Q: What is the target?

A: It is an Hpt domain-containing protein from Dyella, possibly just one domain of it. The site is a mostly helical surface mixing charged and hydrophobic side chains.

Q: Here are the starting sequences.

Target: MRPVPAHRSSLIHSAEAREIFISGCEADLKVIRRAQRSRDKDSLFRRLHALRGALIVFGETETAVLCEHAEEDLRRHSVSTCAATLRHFEEAIRAVIEIYKRCHGCDGARRRDQQTGRDRL

Binder: SKAREIKNEIEAYKIFWKRIQKLIDVLIRLKKEEIEAEAKGKPKNELTVSELESNLLELFKKRNAISKKIEELKEELKELQ

Predicted structure:
Amino acid sequence: MRPVPAHRSSLIHSAEAREIFISGCEADLKVIRRAQRSRDKDSLFRRLHALRGALIVFGETETAVLCEHAEEDLRRHSVSTCAATLRHFEEAIRAVIEIYKRCHGCDGARRRDQQTGRDRL
Amino acid sequence: SKAREIKNEIEAYKIFWKRIQKLIDVLIRLKKEEIEAEAKGKPKNELTVSELESNLLELFKKRNAISKKIEELKEELKELQ
Repeated sequence: MRPVPAHRSSLIHSAEAREIFISGCEADLKVIRRAQRSRDKDSLFRRLHALRGALIVFGETETAVLCEHAEEDLRRHSVSTCAATLRHFEEAIRAVIEIYKRCHGCDGARRRDQQTGRDRL
Repeated sequence: SKAREIKNEIEAYKIFWKRIQKLIDVLIRLKKEEIEAEAKGKPKNELTVSELESNLLELFKKRNAISKKIEELKEELKELQ
């Protein structure tokens, strides 16, 4: 069993903060898919940078590193060349999103349910 | 071009800034509600007032750092143009 890392932000215990993270990340992933299809490097970079910031704020350090690698790859190579790196990052952040969605945020003092119902992938 | 890269970075930080601000706005409201709830002995939120304050302080620090970075990038862009 993997515990929640000590460096993760306590924000993950707030259902409203988790919903902000989830909806923002899902919106960004839609923009990213459109930008990949249109080979819009600038739009990809802006959304990856914003996603890395959100991951850092929520303490998702490992996924933030993958995001940073995707940003650096994109600076050096074409969108087509970066497809595998972008896919790896997308898979990682979707796993985080699913973990957050499975947190059954009970309003009030039910914090322990949020912690015990999650595994980090 | 260097100017285009800087413009993109500014826009990326603005997107991040807006997300930080949205979190701040929500946590301010939650803190206000939780202060009243704790005073009545009936806490409502998953985070205590103290935890909300701690998160708000960290978010303010990040927003200020982002604002500073945006201004630095704007100055750098002006020097290129």

How do they meet?

A: The binder's first helix runs along the site, joined by a loop and parts of its second helix. All structures and binding outcomes here are computed, and none has been measured. Each mutant alters the binder and is compared with the baseline, the best design so far.

Q: Is the binder predicted to bind better with V26I?

A: No, worse. In the first helix, valine and isoleucine both lie against the target's E16 and I20. The contacts don't explain the loss, though space may be tight.

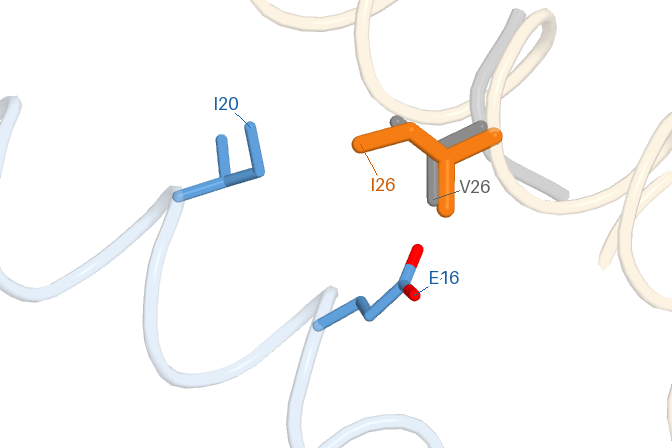
V26I beside the target's E16 and I20, with the old side chain gray, the new one orange and target residues blue. Only one of the repeated predictions is pictured each time, with dashes for its possible hydrogen bonds; the text counts only contacts that most of the models share.

Q: Does combining K22S, L23V, L27F and E46K enhance predicted affinity?

A: No, it is greatly diminished. In the first helix, S22 nearly lets go of the target's I20, and V23 keeps that residue but loses A17 and F58. F27 adds the target's S14 and A17 to L11, while loop position 46 stays peripheral. Thinner hydrophobic packing may be responsible, but no mutation is isolated.

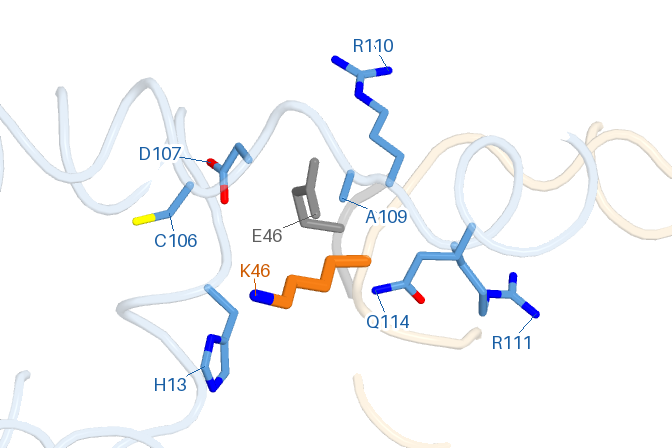
E46K with the target's H13, D107 and R111.

Q: Is V26F predicted to harm or help the complex?

A: It is very harmful. The ring keeps the target's E16 and I20 and also reaches A17. Together with isoleucine, this suggests that extra bulk fits poorly here.

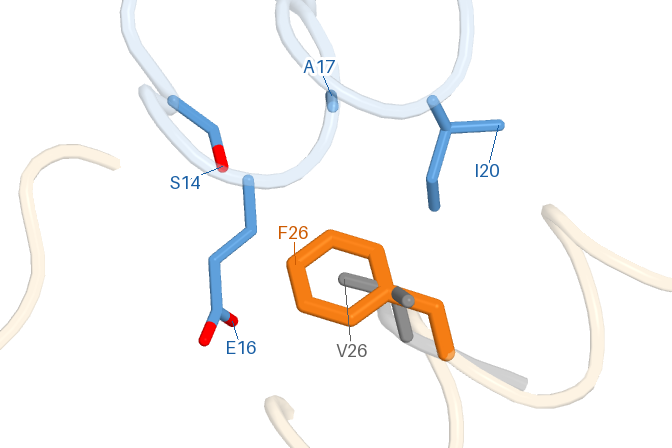
V26F with the target's E16, A17 and I20.

Q: Does N55P improve binding in the predictions?

A: No, it worsens it. This second-helix position stays against the target's L11 but loses its hydrogen bond to S10. Proline also lacks the backbone NH that a helix relies on, so it may distort the binder.

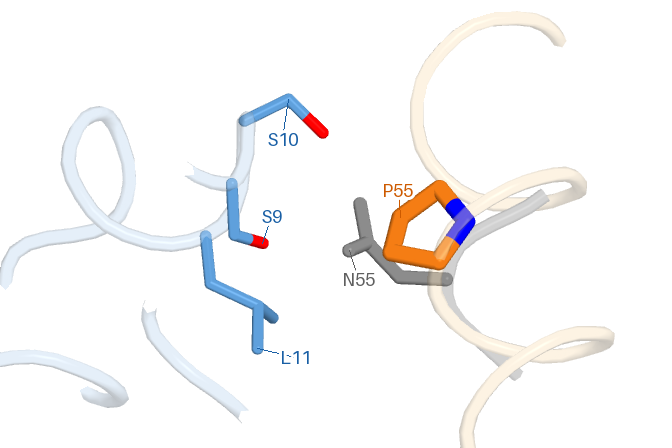
N55P near the target's S10 and L11.

Q: Does the N8Y mutant show enhanced predicted affinity?

A: No, much diminished. From the first helix, asparagine hydrogen-bonds to the target's D42 and R46. Tyrosine keeps the D42 bond and touches F45 but loses R46, so a compact amide probably bridges the charged pair better.

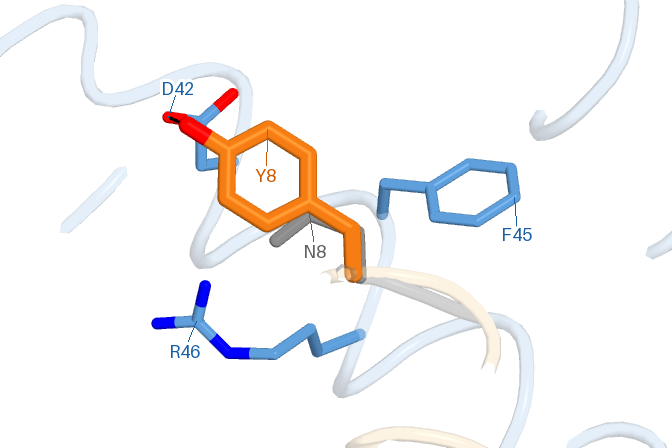
N8Y with the target's D42, F45 and R46.

Q: Is N45Y expected to be harmful or helpful?

A: Helpful, and it enters the baseline. The loop asparagine has no lasting contact, whereas tyrosine reaches the target's E16. That added surface may outweigh the accompanying loss of the salt bridge from the binder's R29 to the same glutamate.

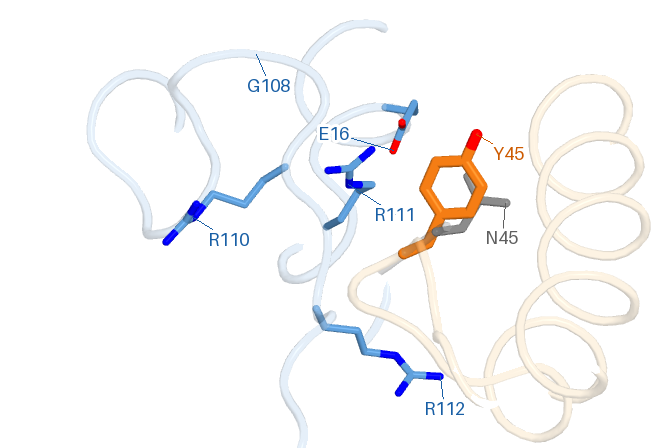
N45Y with the target's E16, R110 and R111.

Q: Is binding predicted to be better with L47Y?

A: No, far worse. Either loop side chain touches the target's S14, but the binder's K22, Y45 and E46 lose their contacts with the target's I20, E16 and H13, respectively. The larger ring may push the loop out of place.

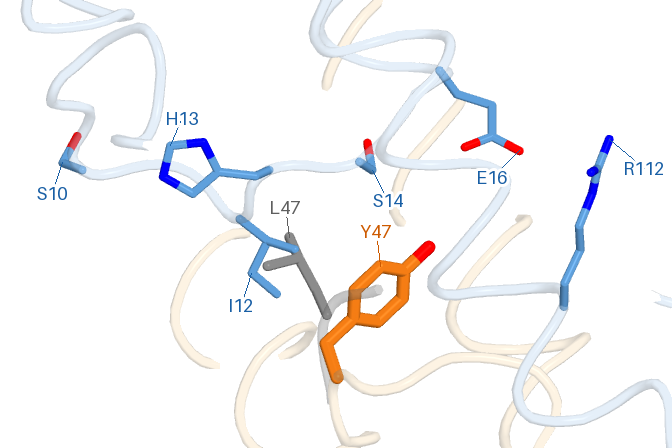
L47Y with the target's S10, H13 and S14.

Q: Does F16N enhance computed affinity over the baseline?

A: No, it is comparable, so the baseline stands. In the first helix, phenylalanine covers the target's G53 and V57, while asparagine rests against A50. The ring appears dispensable.

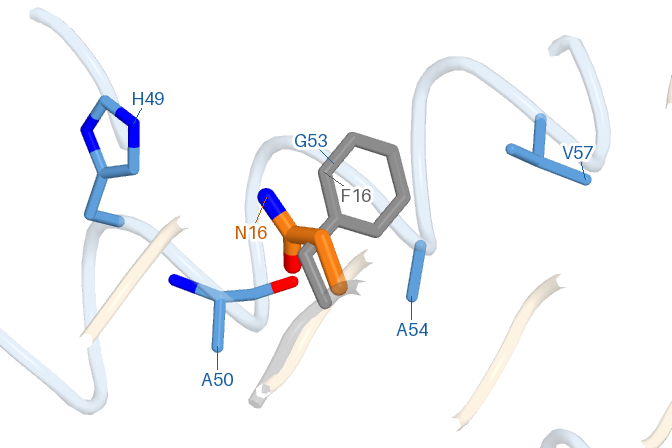
F16N with the target's A50, G53 and V57.

Q: Are E9Y, F16N, E46P and K62M together predicted to harm or help?

A: They help, and all four join the baseline. In the first helix, E9 only grazes the target's F45, whereas Y9 lies against H49 and hydrogen-bonds to R75. N16 again meets the target's A50, and second-helix M62 keeps lysine's contact with V57 without the charge. Loop residue P46 loosens the contact with the target's H13.

The binder's Y13 and R19 gain hydrogen bonds to the target's H49 and G24 backbone, respectively, while its K22, Y45 and L47 shed contacts. F16N alone is neutral, but the gain cannot be assigned to any one mutation.

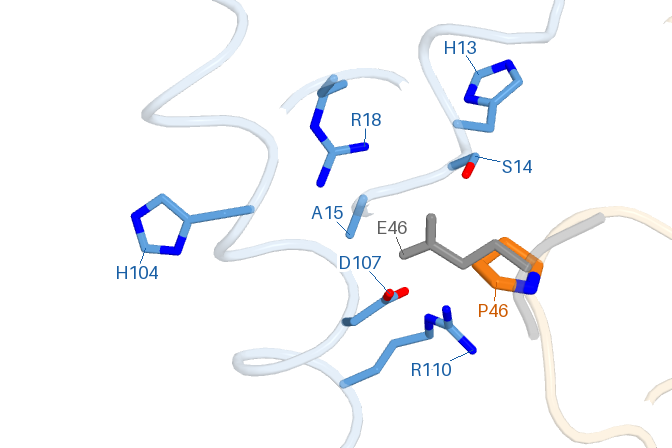
E46P with the target's H13, S14 and D107.

Q: Does L27K give better predicted binding?

A: No, worse. This first-helix leucine sits against the target's L11, and lysine trades that for a hydrogen bond to S14. The binder's L47 also leaves the target's S10. An exposed polar bond probably makes a poor substitute for hydrophobic contact.

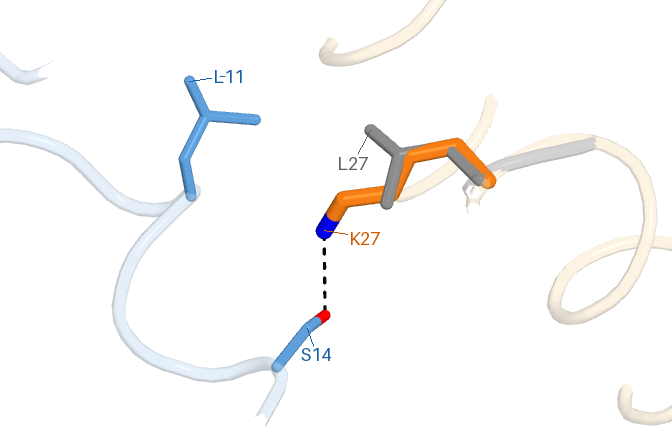
L27K with the target's L11 and S14.

Q: Is predicted affinity enhanced by R4P, Y9L, Y45N and L59I together?

A: No, diminished. P4 gives up arginine's salt bridge to the target's D42, and L9 touches F45 and H49 but cannot hydrogen-bond to R75. N45 loses a faint contact with the target's E16, while second-helix I59 reaches L11. A weakened hold around the target's D42 is plausible, but the effects cannot be separated.

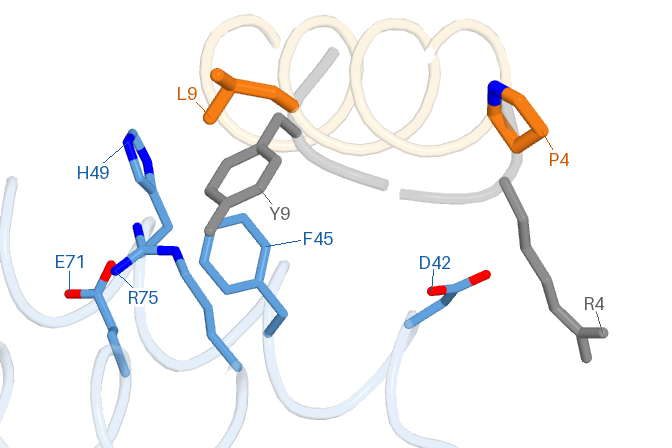
Y9L and R4P with the target's D42, F45, H49 and R75.

Q: Is N55L harmful or helpful in the predictions?

A: Neither; it is roughly neutral and is not kept. Like proline, leucine retains the target's L11 and loses the S10 hydrogen bond. That bond therefore seems optional, and proline's cost more likely comes from the backbone.

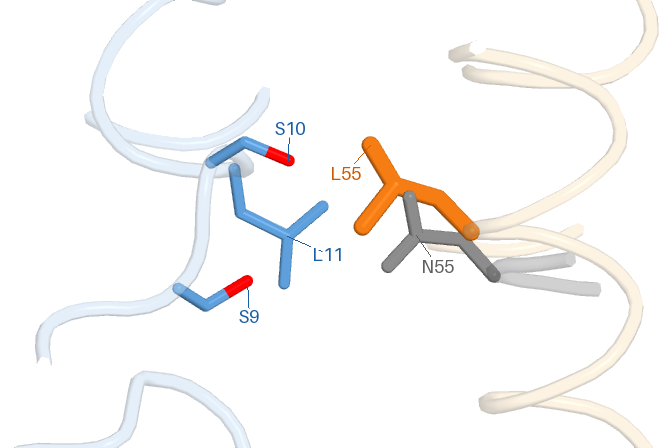
N55L near the target's S10 and L11.

Q: Is the binder expected to bind better with L30F?

A: No, worse. Both first-helix side chains touch the target's E16. The binder's R29 regains its salt bridge there, but its V26 loses the target's I20, suggesting that the ring disturbs neighboring packing.

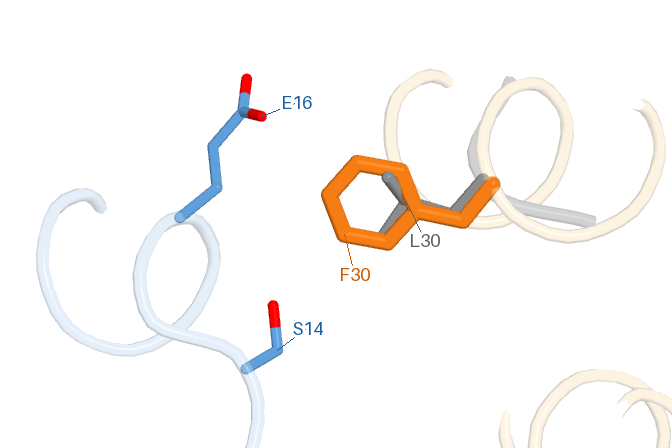
L30F with the target's S14 and E16.

Q: Does the Y9F mutant show enhanced predicted affinity?

A: No, comparable, so tyrosine stays. Phenylalanine lies against the target's F45 and H49 without the hydrogen bond to R75. The binder's E5 forms a salt bridge to that arginine, which may compensate.

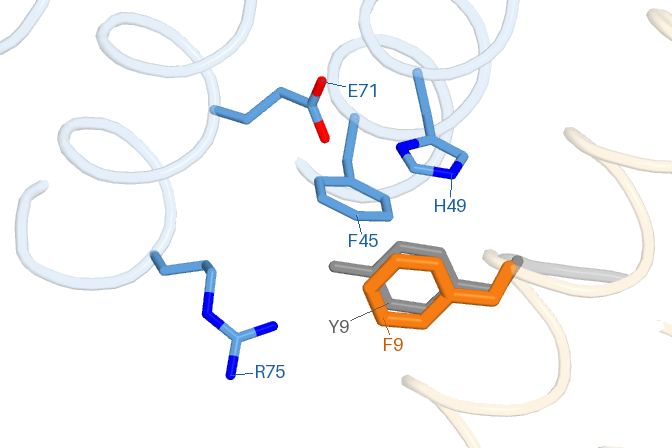
Y9F with the target's F45, H49 and R75.

Q: Is A12L predicted to harm or help?

A: It harms greatly. This first-helix alanine nestles against the target's R46 and H49, but leucine keeps only R46. The binder's R4 salt bridge and N8 hydrogen bond to the target's D42 also break, as though the added bulk levers the helix away.

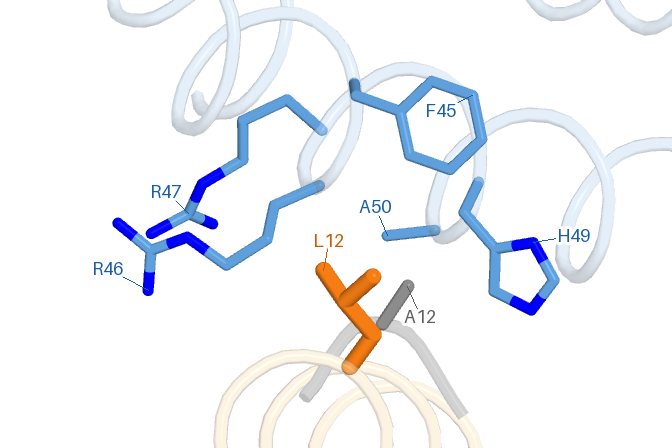
A12L with the target's R46, H49 and A50.

Q: Does R19T improve predicted binding?

A: No, it is about the same, and arginine stays. Threonine merely brushes the target's I20, giving up the G24 backbone bond and the D28 salt bridge. It also removes a positive charge near the target's R47, so lost attraction and relieved repulsion may cancel.

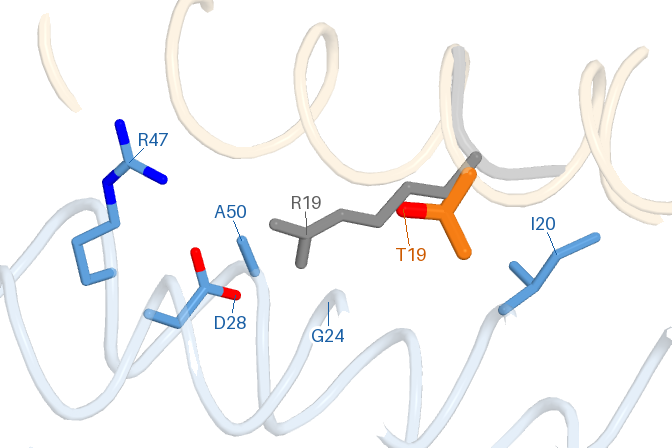
R19T with the target's I20, G24, D28 and R47.

Q: Do A12Y, I20T, L30V and L47V together enhance computed affinity?

A: No, it is greatly diminished, and the mutant cannot be placed reliably. In the baseline, A12 touches the target's R46 and H49, the binder's I20 meets the target's V57, L30 meets its E16, and L47 its S10 and H13. Crowding at position 12 would fit the leucine result, but that remains a guess.

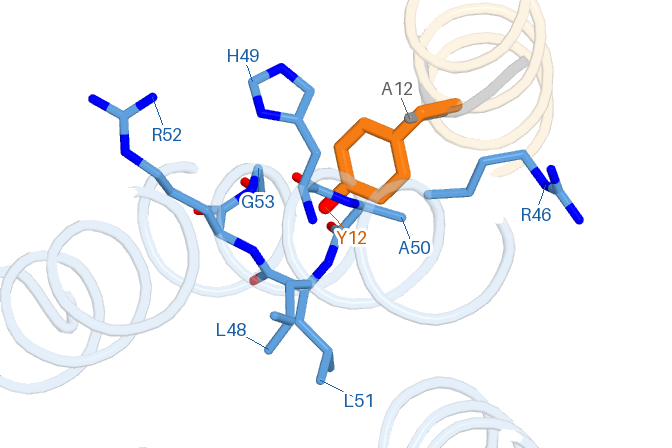
A12Y laid onto the earlier design's pose, with the target's R46, H49 and A50.

Q: Is Y9H expected to be harmful or helpful?

A: Neither, and tyrosine remains. Histidine touches the target's F45 and H49 and loses the R75 bond, while the binder's Y13 loses its hydrogen bond to the target's H49. Different rings seem to serve similarly here.

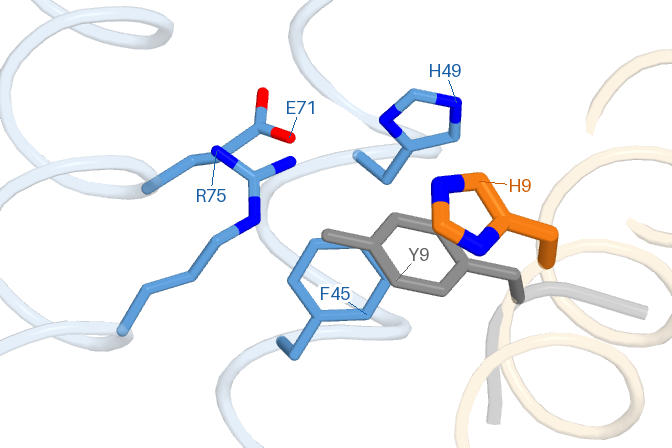
Y9H with the target's F45, H49 and R75.

Q: Is binding predicted to be better with Y9Q, R19Y, V26W and P46Y?

A: No, far worse, and the pose is too uncertain to assign new contacts. The mutations replace the ring against the target's H49, the arginine paired with its D28, the valine against its E16 and I20, and a peripheral loop proline. Tryptophan fits the pattern of unwelcome bulk at position 26, though any of them could contribute.

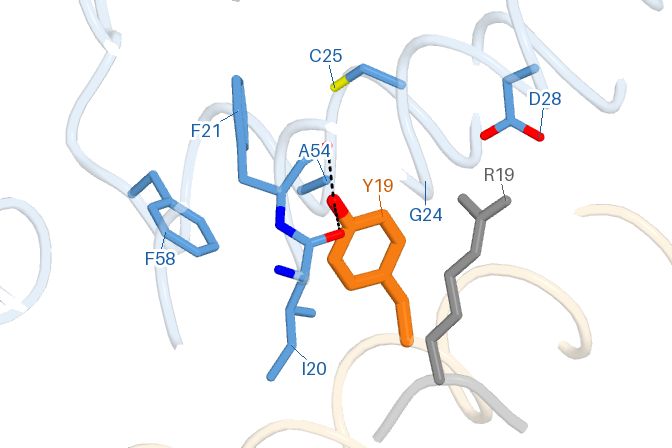
R19Y with the target's I20, G24 and D28.

Q: Which design is best overall?

A: The one carrying E9Y, F16N, N45Y, E46P and K62M. It is predicted to bind far better than the start, with a confidently modelled interface.

Final binder: SKAREIKNYIEAYKINWKRIQKLIDVLIRLKKEEIEAEAKGKPKYPLTVSELESNLLELFKMRNAISKKIEELKEELKELQ

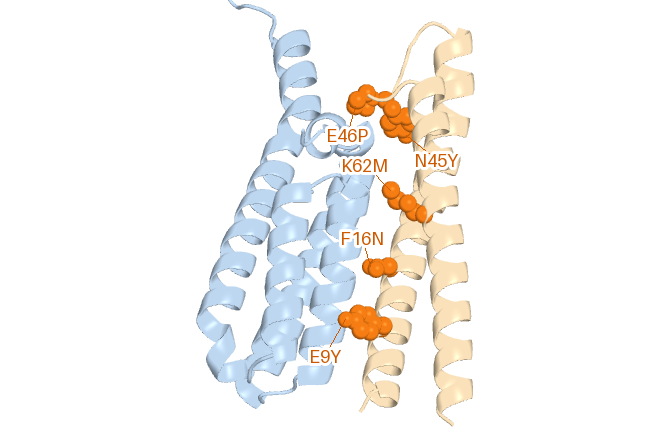
The whole final complex, with the target pale blue, the binder pale orange and side chains that differ from the start as orange spheres.

Q: What does this target want from a binder?

A: The predictions favor a closely fitting first helix. At one end, they favor a compact amide at binder position 8, bridging the target's D42 and R46, and a tiny side chain at 12, against its R46 and H49. The binder's R4 adds a salt bridge, though its value is not isolated.

Farther along, they favor modest aliphatic side chains: valine at 26, and leucine at 27, 30, loop position 47 and possibly 23. These cover the stretch from the target's S10 to its I20. Tyrosine is favored at 45, although its contact fades in the final design.

Binder position 9 accepts tyrosine, phenylalanine or histidine, while 16, 19 and 55 can lose their original contacts at little predicted cost. The predictions argue against extra bulk at 8, 12, 26, 30 and 47, lysine at 27 and proline at 55.